# Reshaping an antibody Fv against a bacterial mRNA interferase

A tryptophan on a strand near the N terminus marks this site on a bacterial mRNA interferase, an RNA-cleaving toxin. The site also takes in loops rich in lysine and arginine.

Target: MKSADIYWVNLDPTIGDEIKKKRPVVILNEGHQKHLKLAIVVPITSWRSKLEENPFFVTLEPSQANRLTKKSLIDCFQVRAVSHHRFLEKLGQITEKQMDLIKKSLSLILDIDPEDCE

Starting Fv: VH: EVQLVESGGDLVKPGGSLKLSCAASGFTFSDYWMSWVRQTPDKRLEWVATIDDDDDEKYYPDTVKGRFTISRDNAKNTLYLQMSSLKSEDTAMYYCTRNPDYDDDDPPLKEYWGQGTSVTVSS VL: NIMMTQSPSSLAVSAGEKVTMNCKSSQSIDNSEESNNMVAWYQQKPGQSPKLLIYWIDLRLSGVPDRFTGSGSGTDFTLTISSVQTEDLAVYYCHQRDSDNIHTFGGGTKLEIK

Predicted structure:
């Protein structure tokens, strides 16, 4: 598994409003530390028209590359570390442009201005 | 449990009009895209219409475009199909379907179908 | 619109036999990154509503047995059942959704168990 891949992941158990159950996720960082088997992911959920203009979400159209069944949203606010053990099957992958949109959303969520980073 | 119950099917004359309803329960209706699919007497399946979660984006095949209108009332958990200028080839069992969603508890991506309501267009 | 033509219209086999059924699209299915043309297979058992088995040509839905395999490209698509079980008695429909969200079904293939 690598950055930009989409995998089915079992997110259970969870608490409260944490996004849960088996669902697709986008891998942002597959983890490169030998003793720490964690990946950083953002989950995919179904598209909601009320969320179209929400900058914390990135819209995905289904395509041959991503193999999603319907118009979907990447819920960037639900970014999390997950164990490599939670990963099930590869579904597909997102484009570089879509990854850039996710990073832009995460910068907004985390209050990060890329111009301020050295 | 997810339930979809269609109603409003009837015998109508060619050129007539009919409105089908689909009562939804057991899920948050306003989160889901919905469709109508029909099965003709010879067992062929024909997609009829799809609507987004907010009564906004609507999709139809050329065979029904301009004659059929899909709509929804999220406050009443009800999907509709308004049919006009009916033809004999519109005779079918009409199914309400709930499109798959990743937010379902179990199983993910399950497509749900109602029991159908029968429409017969005959002289 | 893309038309889907299935063959054969019906077939009968003994339990344990391999079954192959075909679906031909009227146009080549575009597999570019921007395309969202999806090929799927549905199963309808007697007295039941259709249910999705396979989507994006070869992806089995969760809970679908491994004996069901989808394949194909261009205009030619195939559903294979490697060892037919008695519960596989059904009509099988191929289906596509194009980039404009237009859905079309094939005419169906009826599978009977001898």
């Amino acid at each position: 598994m690598k950055s930009a891949d989409i995998y089915w992941v079992n997110l259970d158990p969870t608490i409260g409003d944490e996004i849960k159950k088996k669902r697709p996720v986008v891998i942002l960082n597959e983890g490169h530390q030998k003793h720490l088997k964690l990946a950083i992911v953002v989950p995919i959920t179904s598209w909601r028209s009320k969320l179209e203009e929400n900058p914390f979400f990135v819209t995905l159209e289904p395509s041959q590359a991503n193999r999603l069944t319907k118009k979907s949203l990447i819920d960037c606010f639900q970014v999390r570390a997950v164990s490599h053990h939670r990963f099930l099957e590869k579904l597909g992958q997102i484009t570089e442009k879509q990854m850039d949109l996710i990073k832009k959303s995460l910068s907004l969520i985390l209050d990060i201005d890329p111009e301020d980073c050295e | 449990e997810v339930q979809l119950v269609e109603s409003g099917g009837d015998l109508v004359k060619p050129g007539g009009s009919l409105k089908l309803s689909c009562a939804a329960s057991g899920f948050t209706f306003s989160d889901y895209w919905m469709s109508w699919v029909r099965q003709t007497p010879d067992k062929r399946l024909e997609w009829v219409a799809t609507i987004d979660d907010d009564d906004d984006e609507k999709y139809y095949p050329d065979t029904v475009k301009g004659r059929f209108t899909i709509s929804r009332d999220n406050a009443k958990n009800t999907l509709y199909l308004q049919m006009s200028s009916l033809k004999s080839e519109d005779t079918a069992m009409y199914y309400c379907t709930r499109n798959p969603d990743y937010d379902d508890d179990d199983p993910p991506l399950k497509e749900y179908w109602g029991q159908g309501t029968s429409v017969t267009v005959s002289s | 619109n893309i038309m889907m033509t299935q063959s054969p219209s019906s077939l009968a086999v003994s339990a344990g036999e391999k079954v192959t059924m075909n679906c031909k699209s009227s146009q080549s299915i575009d597999n570019s990154e921007e395309s969202n043309n999806m090929v799927a297979w549905y199963q309808q058992k007697p007295g039941q509503s259709p249910k999705l088995l396979i989507y994006w040509i070869d992806l089995r839905l969760s809970g679908v047995p491994d004996r069901f395999t989808g394949s194909g490209s261009g205009t030619d698509f195939t559903l294979t059942i490697s060892s037919v079980q008695t519960e596989d008695l059904a009509v099988y429909y191929c289906h596509q959704r194009d980039s404009d969200n237009i859905h079309t079904f094939g005419g169906g293939t009826k599978l009977e168990i001898k």

All structures here are predicted, and every outcome is inferred from them without any measurement.

Binder residues carry VH or VL and are numbered sequentially along each chain; residues without a prefix belong to the target. Each variant is made from, and compared with, the best design so far, called the reference.

## VH Y102Q

Q: What happens when glutamine replaces this CDR-H3 tyrosine?

A: Predicted binding is stronger, and the variant becomes the reference. Glutamine gives up the tyrosine's packing against W8, I44 and T45 but still lies against P24, L68 and K70. New hydrogen bonds reach the hydroxyls of T69 and S72, suggesting that an amide suits this partly polar pocket.

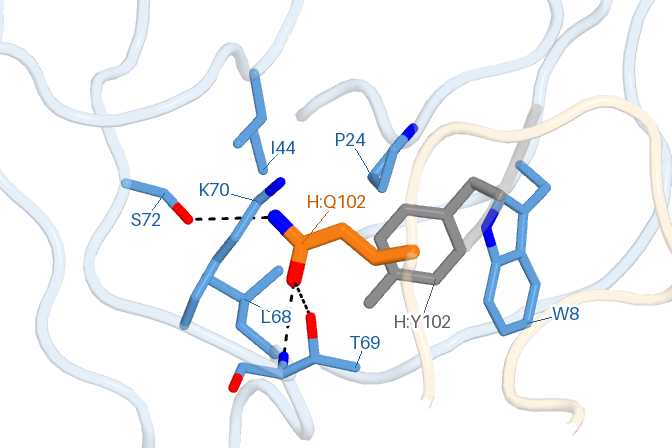
VH Y102Q, with the old side chain gray, the new one orange, and target residues including P24, T69 and S72 blue. Dashes in these pictures mark polar contacts in a single prediction; some don't hold up in repeat predictions, and the text doesn't count them.

## VH D53F + VH D103N + VH P108F

Q: How do two phenylalanines and an amide fare in CDR-H2 and CDR-H3?

A: They bring a large predicted loss. In the reference, VH D53 pairs with R48, VH D103 pairs with R23 and K70, and VH P108 rests on W8. Removing those salt bridges may be responsible, but the variant cannot be placed reliably on the target.

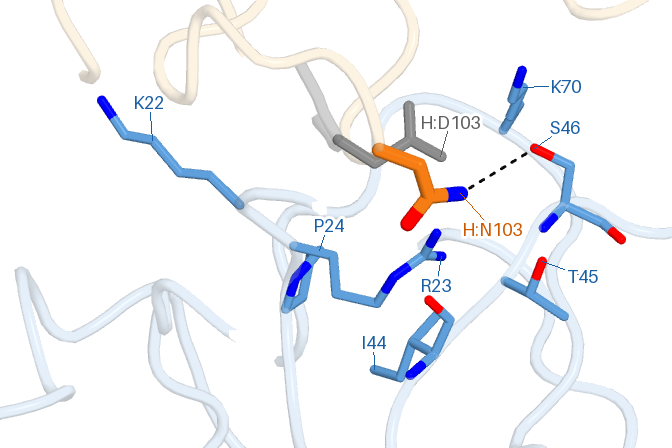
VH D103N with target R23, S46 and K70.

## VH P100K

Q: What does lysine do in place of this CDR-H3 proline?

A: The predicted effect is strongly negative. Proline only grazes T69, whereas lysine presses against it and adds a backbone hydrogen bond, while VL Y55 loses its own T69 contact. A long, positive side chain may fit poorly beside this basic surface.

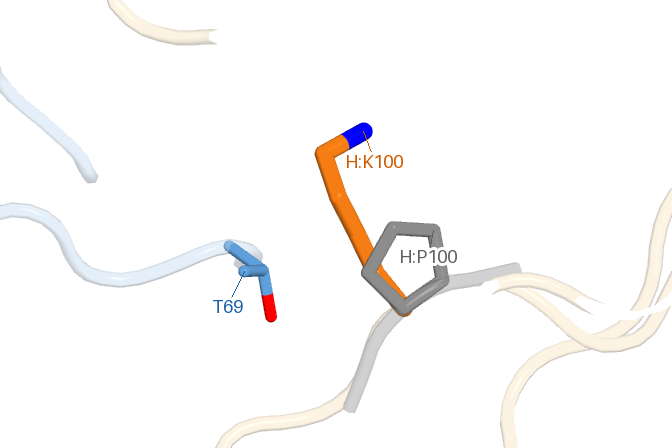
VH P100K beside target T69.

## VH Q102Y + VH P108N + VL E34D

Q: What if tyrosine returns, with an asparagine in CDR-H3 and a shorter acid in CDR-L1?

A: This is a much poorer predicted binder. The pose shifts, glutamine's hydrogen bonds to T69 and S72 disappear, and VH N108 lacks the proline's packing on W8. Either acid at VL 34 is peripheral, so the CDR-H3 swaps seem the likelier causes.

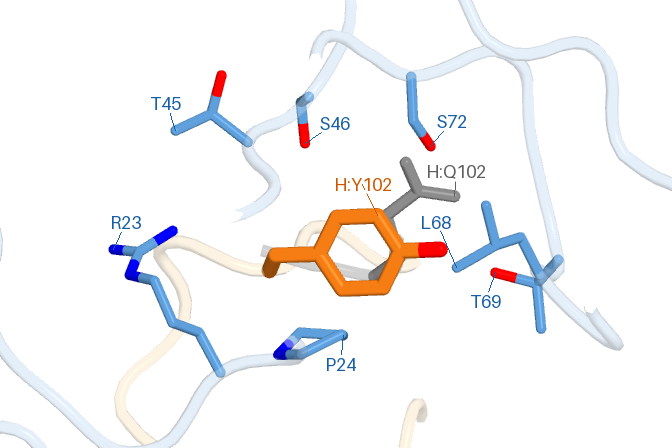
VH Q102Y among target P24, S46, T69 and S72.

## VH Q102N + VL E34D + VL H103Q

Q: How do two shortened side chains combine with a CDR-L3 glutamine?

A: Predicted binding is far weaker. VH N102 still bonds to the T69 and S72 hydroxyls but misses K70, W8 and the T69 backbone. Neither VL position makes much contact, so the amide's shorter reach is a plausible cause, though it is not isolated.

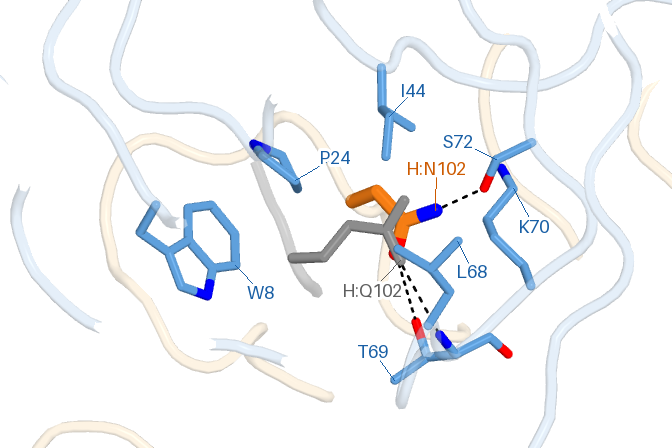
VH Q102N with target P24, L68, T69 and S72.

## VH D101E + VH D103G + VL L59F

Q: What follows from lengthening one CDR-H3 acid, removing another and placing a ring in CDR-L2?

A: A predicted loss follows. VH E101 keeps the salt bridge to K70, and VL F59 lies on R67 as leucine does. Glycine at VH 103, however, cannot pair with R23 or K70, and VH Q102 loses its hydrogen bonds to W8 and T69, perhaps because the loop loosens.

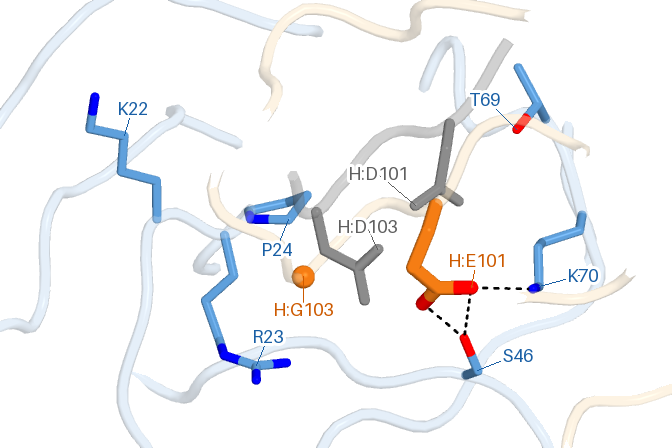
VH D103G + VH D101E near target R23, S46 and K70.

## VH D103N + VL D58I + VL R97G

Q: What if three charged CDR residues become neutral?

A: The variant is expected to be a much weaker binder. It removes the acids that pair with R23, K70 and R67, along with the arginine that bonds to the T69 backbone. No trustworthy pose emerges, so the new contacts are unknown.

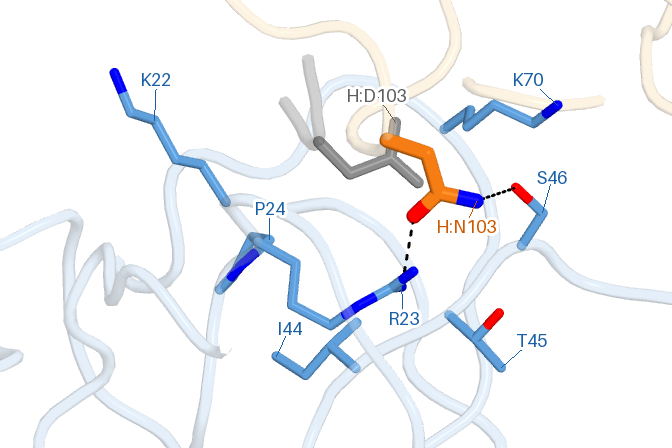
VH D103N beside target K22, R23 and K70.

## VL Y55L + VL L59G + VL R97P

Q: How does the design respond to smaller side chains in the framework, CDR-L2 and CDR-L3?

A: The predicted loss is large. Leucine and glycine scarcely reach T69 and R67, where VL Y55 and VL L59 pack, and proline cannot donate the hydrogen bond of VL R97. The grip on this target loop appears to slacken, although no single swap can be blamed.

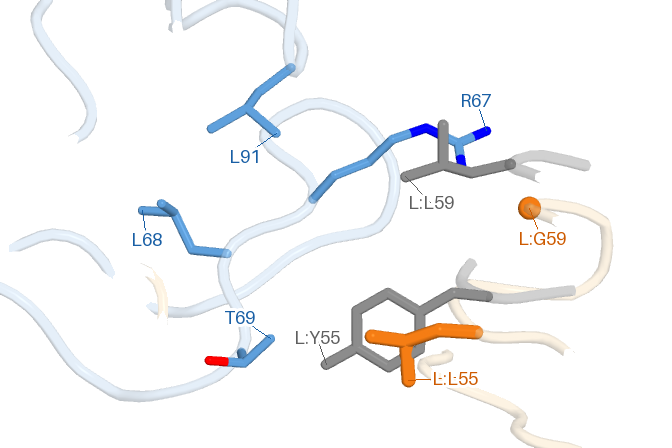
VL Y55L + VL L59G along target R67, L68 and T69.

## VH D103Y

Q: What does an aromatic ring do in place of this CDR-H3 acid?

A: Its predicted effect is negative. Tyrosine trades the R23 and K70 salt bridges for broad packing, including P24 and I44, and a hydrogen bond to S72. The pose shifts and VH Q102 leaves W8 and P24, so the ring may compete for its neighbour's pocket.

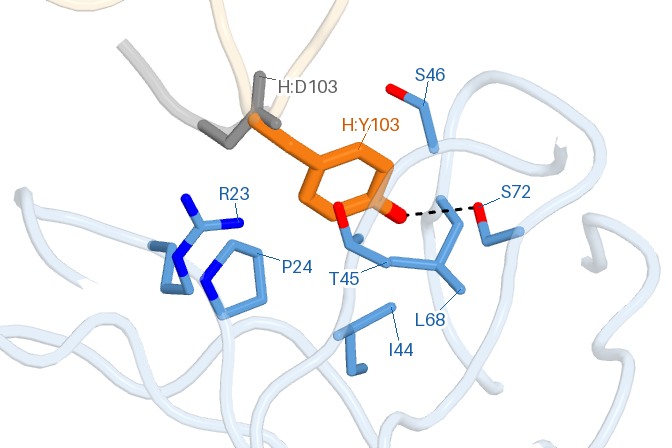
VH D103Y among target R23, P24, I44 and S72.

## VH Q102D

Q: What if the CDR-H3 glutamine becomes an acid?

A: Predicted binding is weaker. Aspartate still bonds to T69 but loses S72 and K70, and VH D103 also parts from K70. The shorter side chain, unable to donate hydrogen bonds, probably satisfies the pocket less fully.

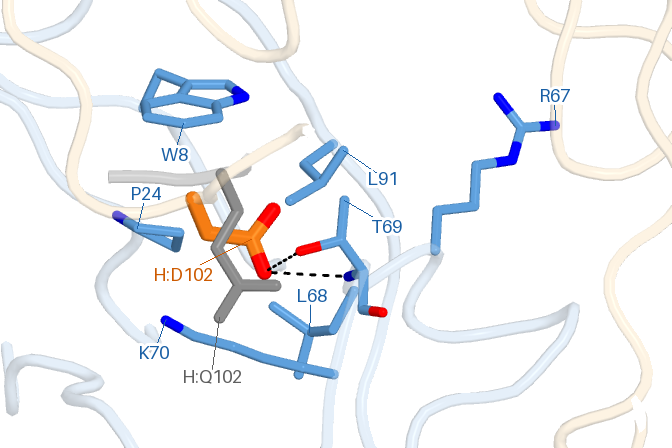
VH Q102D with target W8, P24, T69 and K70.

## VH E57L + VL E33P + VL N101Y

Q: How do leucine in CDR-H2, proline in CDR-L1 and tyrosine in CDR-L3 fare together?

A: They give a predicted gain, and all three enter the reference. VH L57 packs against W47 and VL Y101 hydrogen-bonds to E61, where their predecessors make no lasting contact. VL P33 exchanges packing on T95 for backbone bonds to S63 and A65, possibly by stiffening its loop. Elsewhere, VH W33 gains K71 and VL R97 releases T69. The credit cannot be divided among the swaps.

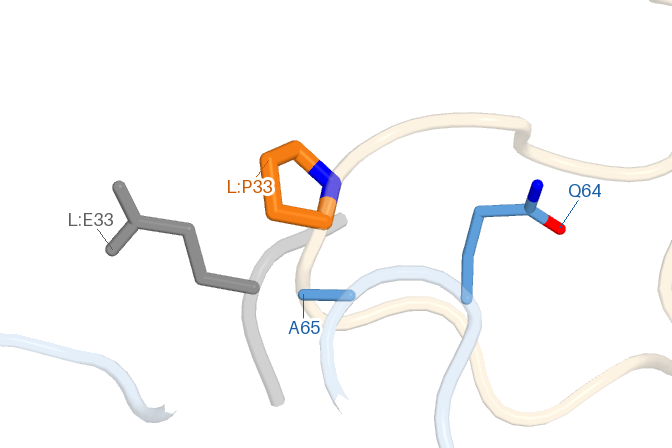
VL E33P beside target Q64 and A65.

## VH P100A

Q: What does alanine do in place of the CDR-H3 proline?

A: The predicted effect is about neutral, and proline stays. The backbone hydrogen bond to T69 fades to a glancing contact, suggesting that neither this bond nor the ring is essential.

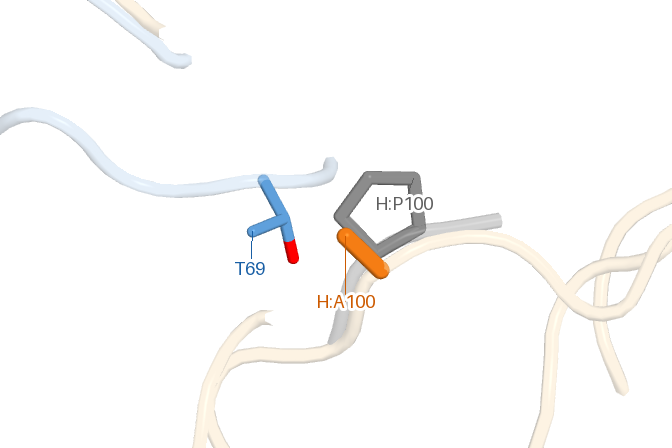
VH P100A next to target T69.

## VL I57M

Q: What happens when this branched CDR-L2 residue becomes flexible methionine?

A: Predicted binding is essentially unchanged, so the reference stands. Both side chains merely brush Q64, and a new salt bridge between VH D103 and K21 brings no evident benefit.

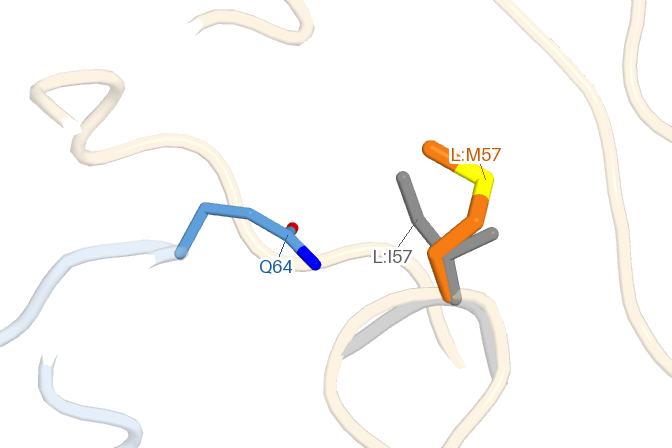
VL I57M next to target Q64.

## VL P33L + VL E34L + VL D58Q

Q: How do two CDR-L1 leucines combine with a CDR-L2 amide?

A: The result is a poorer predicted binder. VL L33 keeps the backbone bond to A65 but loses the one to S63, while VL 34 remains peripheral. VL Q58 forfeits the R67 salt bridge, and VL Y55 and VL W56 lose contacts with T69 and L68. Any of these losses may contribute.

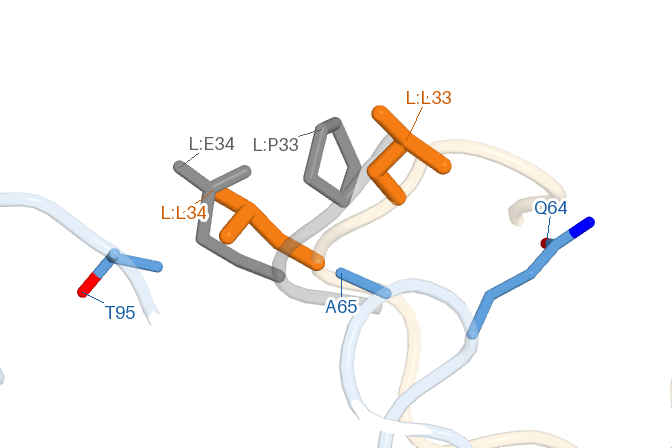
VL P33L + VL E34L near target Q64, A65 and T95.

## VH Q102D on the current reference

Q: How does this CDR-H3 aspartate behave now that other loops have changed?

A: It again brings a predicted loss. Aspartate touches W8 and P24 and bonds to the T69 backbone, but lacks glutamine's bonds to the T69 and S72 hydroxyls and its packing on L68 and K70.

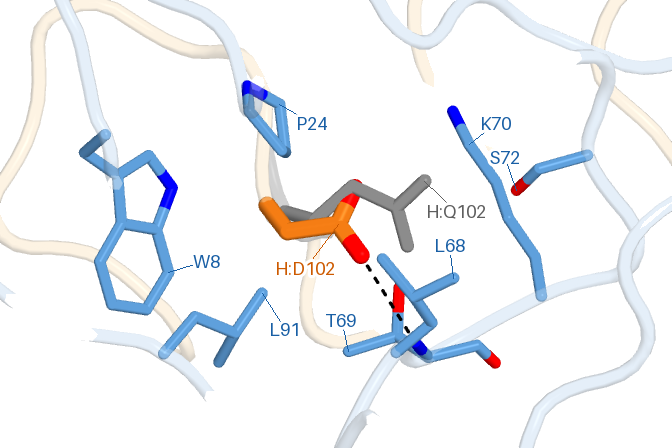
VH Q102D among target W8, P24, T69 and S72.

## VL Y101H

Q: What if histidine replaces the CDR-L3 tyrosine?

A: This variant is expected to be a weaker binder. The hydrogen bond to E61 disappears, and VH W33 comes away from K71. Tyrosine's longer reach probably matters here.

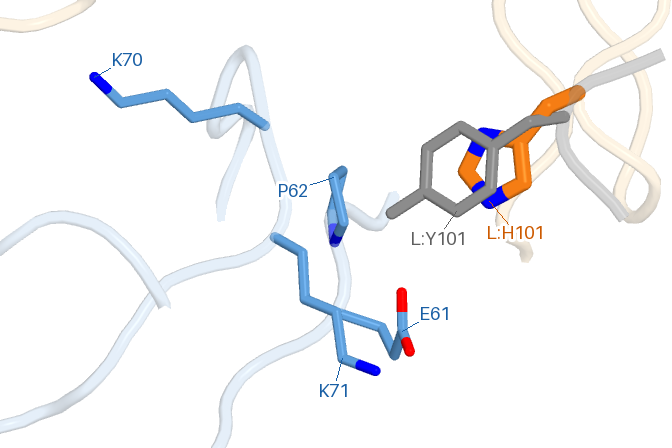
VL Y101H with target E61, P62 and K71.

## The final design

The best design carries VH E57L + VH Y102Q + VL E33P + VL N101Y. Its predicted binding is far stronger than that of the start, and its interface is modelled with moderate confidence.

Final Fv: VH: EVQLVESGGDLVKPGGSLKLSCAASGFTFSDYWMSWVRQTPDKRLEWVATIDDDDDLKYYPDTVKGRFTISRDNAKNTLYLQMSSLKSEDTAMYYCTRNPDQDDDDPPLKEYWGQGTSVTVSS VL: NIMMTQSPSSLAVSAGEKVTMNCKSSQSIDNSPESNNMVAWYQQKPGQSPKLLIYWIDLRLSGVPDRFTGSGSGTDFTLTISSVQTEDLAVYYCHQRDSDYIHTFGGGTKLEIK

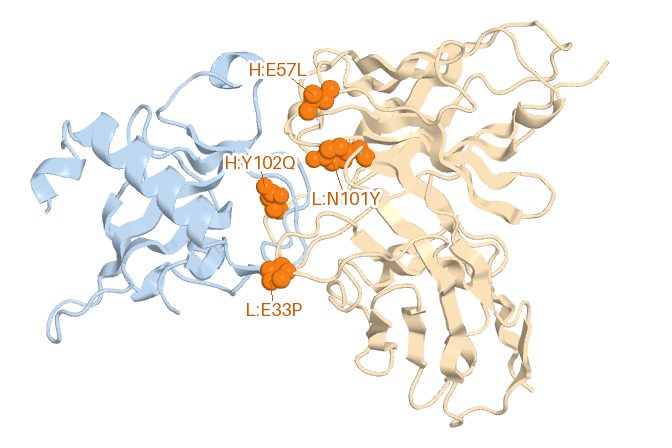
The final complex, with the target pale blue, the binder pale orange and the swapped side chains as orange spheres.

## What this target wants

The predictions favor glutamine at VH 102, where it both packs against P24, L68 and K70 and bonds to T69 and S72. They also favor acids facing the basic residues: VH D101 and VH D103 at K70, VH D53 at R48 and VL D58 at R67. Most evidence for those acids comes from combined swaps.

Around this core, the favored design lays leucines at VH 57 and VH 109 against W47 and W8. Aromatic VL Y55 and VL W56, with the backbone of VL P33, hold the loop from P62 to T69, while the tyrosine at VL 101 reaches E61.

Alanine at VH 100 and methionine at VL 57 appear tolerated. The predictions argue against lysine at VH 100, tyrosine or aspartate at VH 102, histidine at VL 101, and giving up the acid at VH 103, even in exchange for more packing.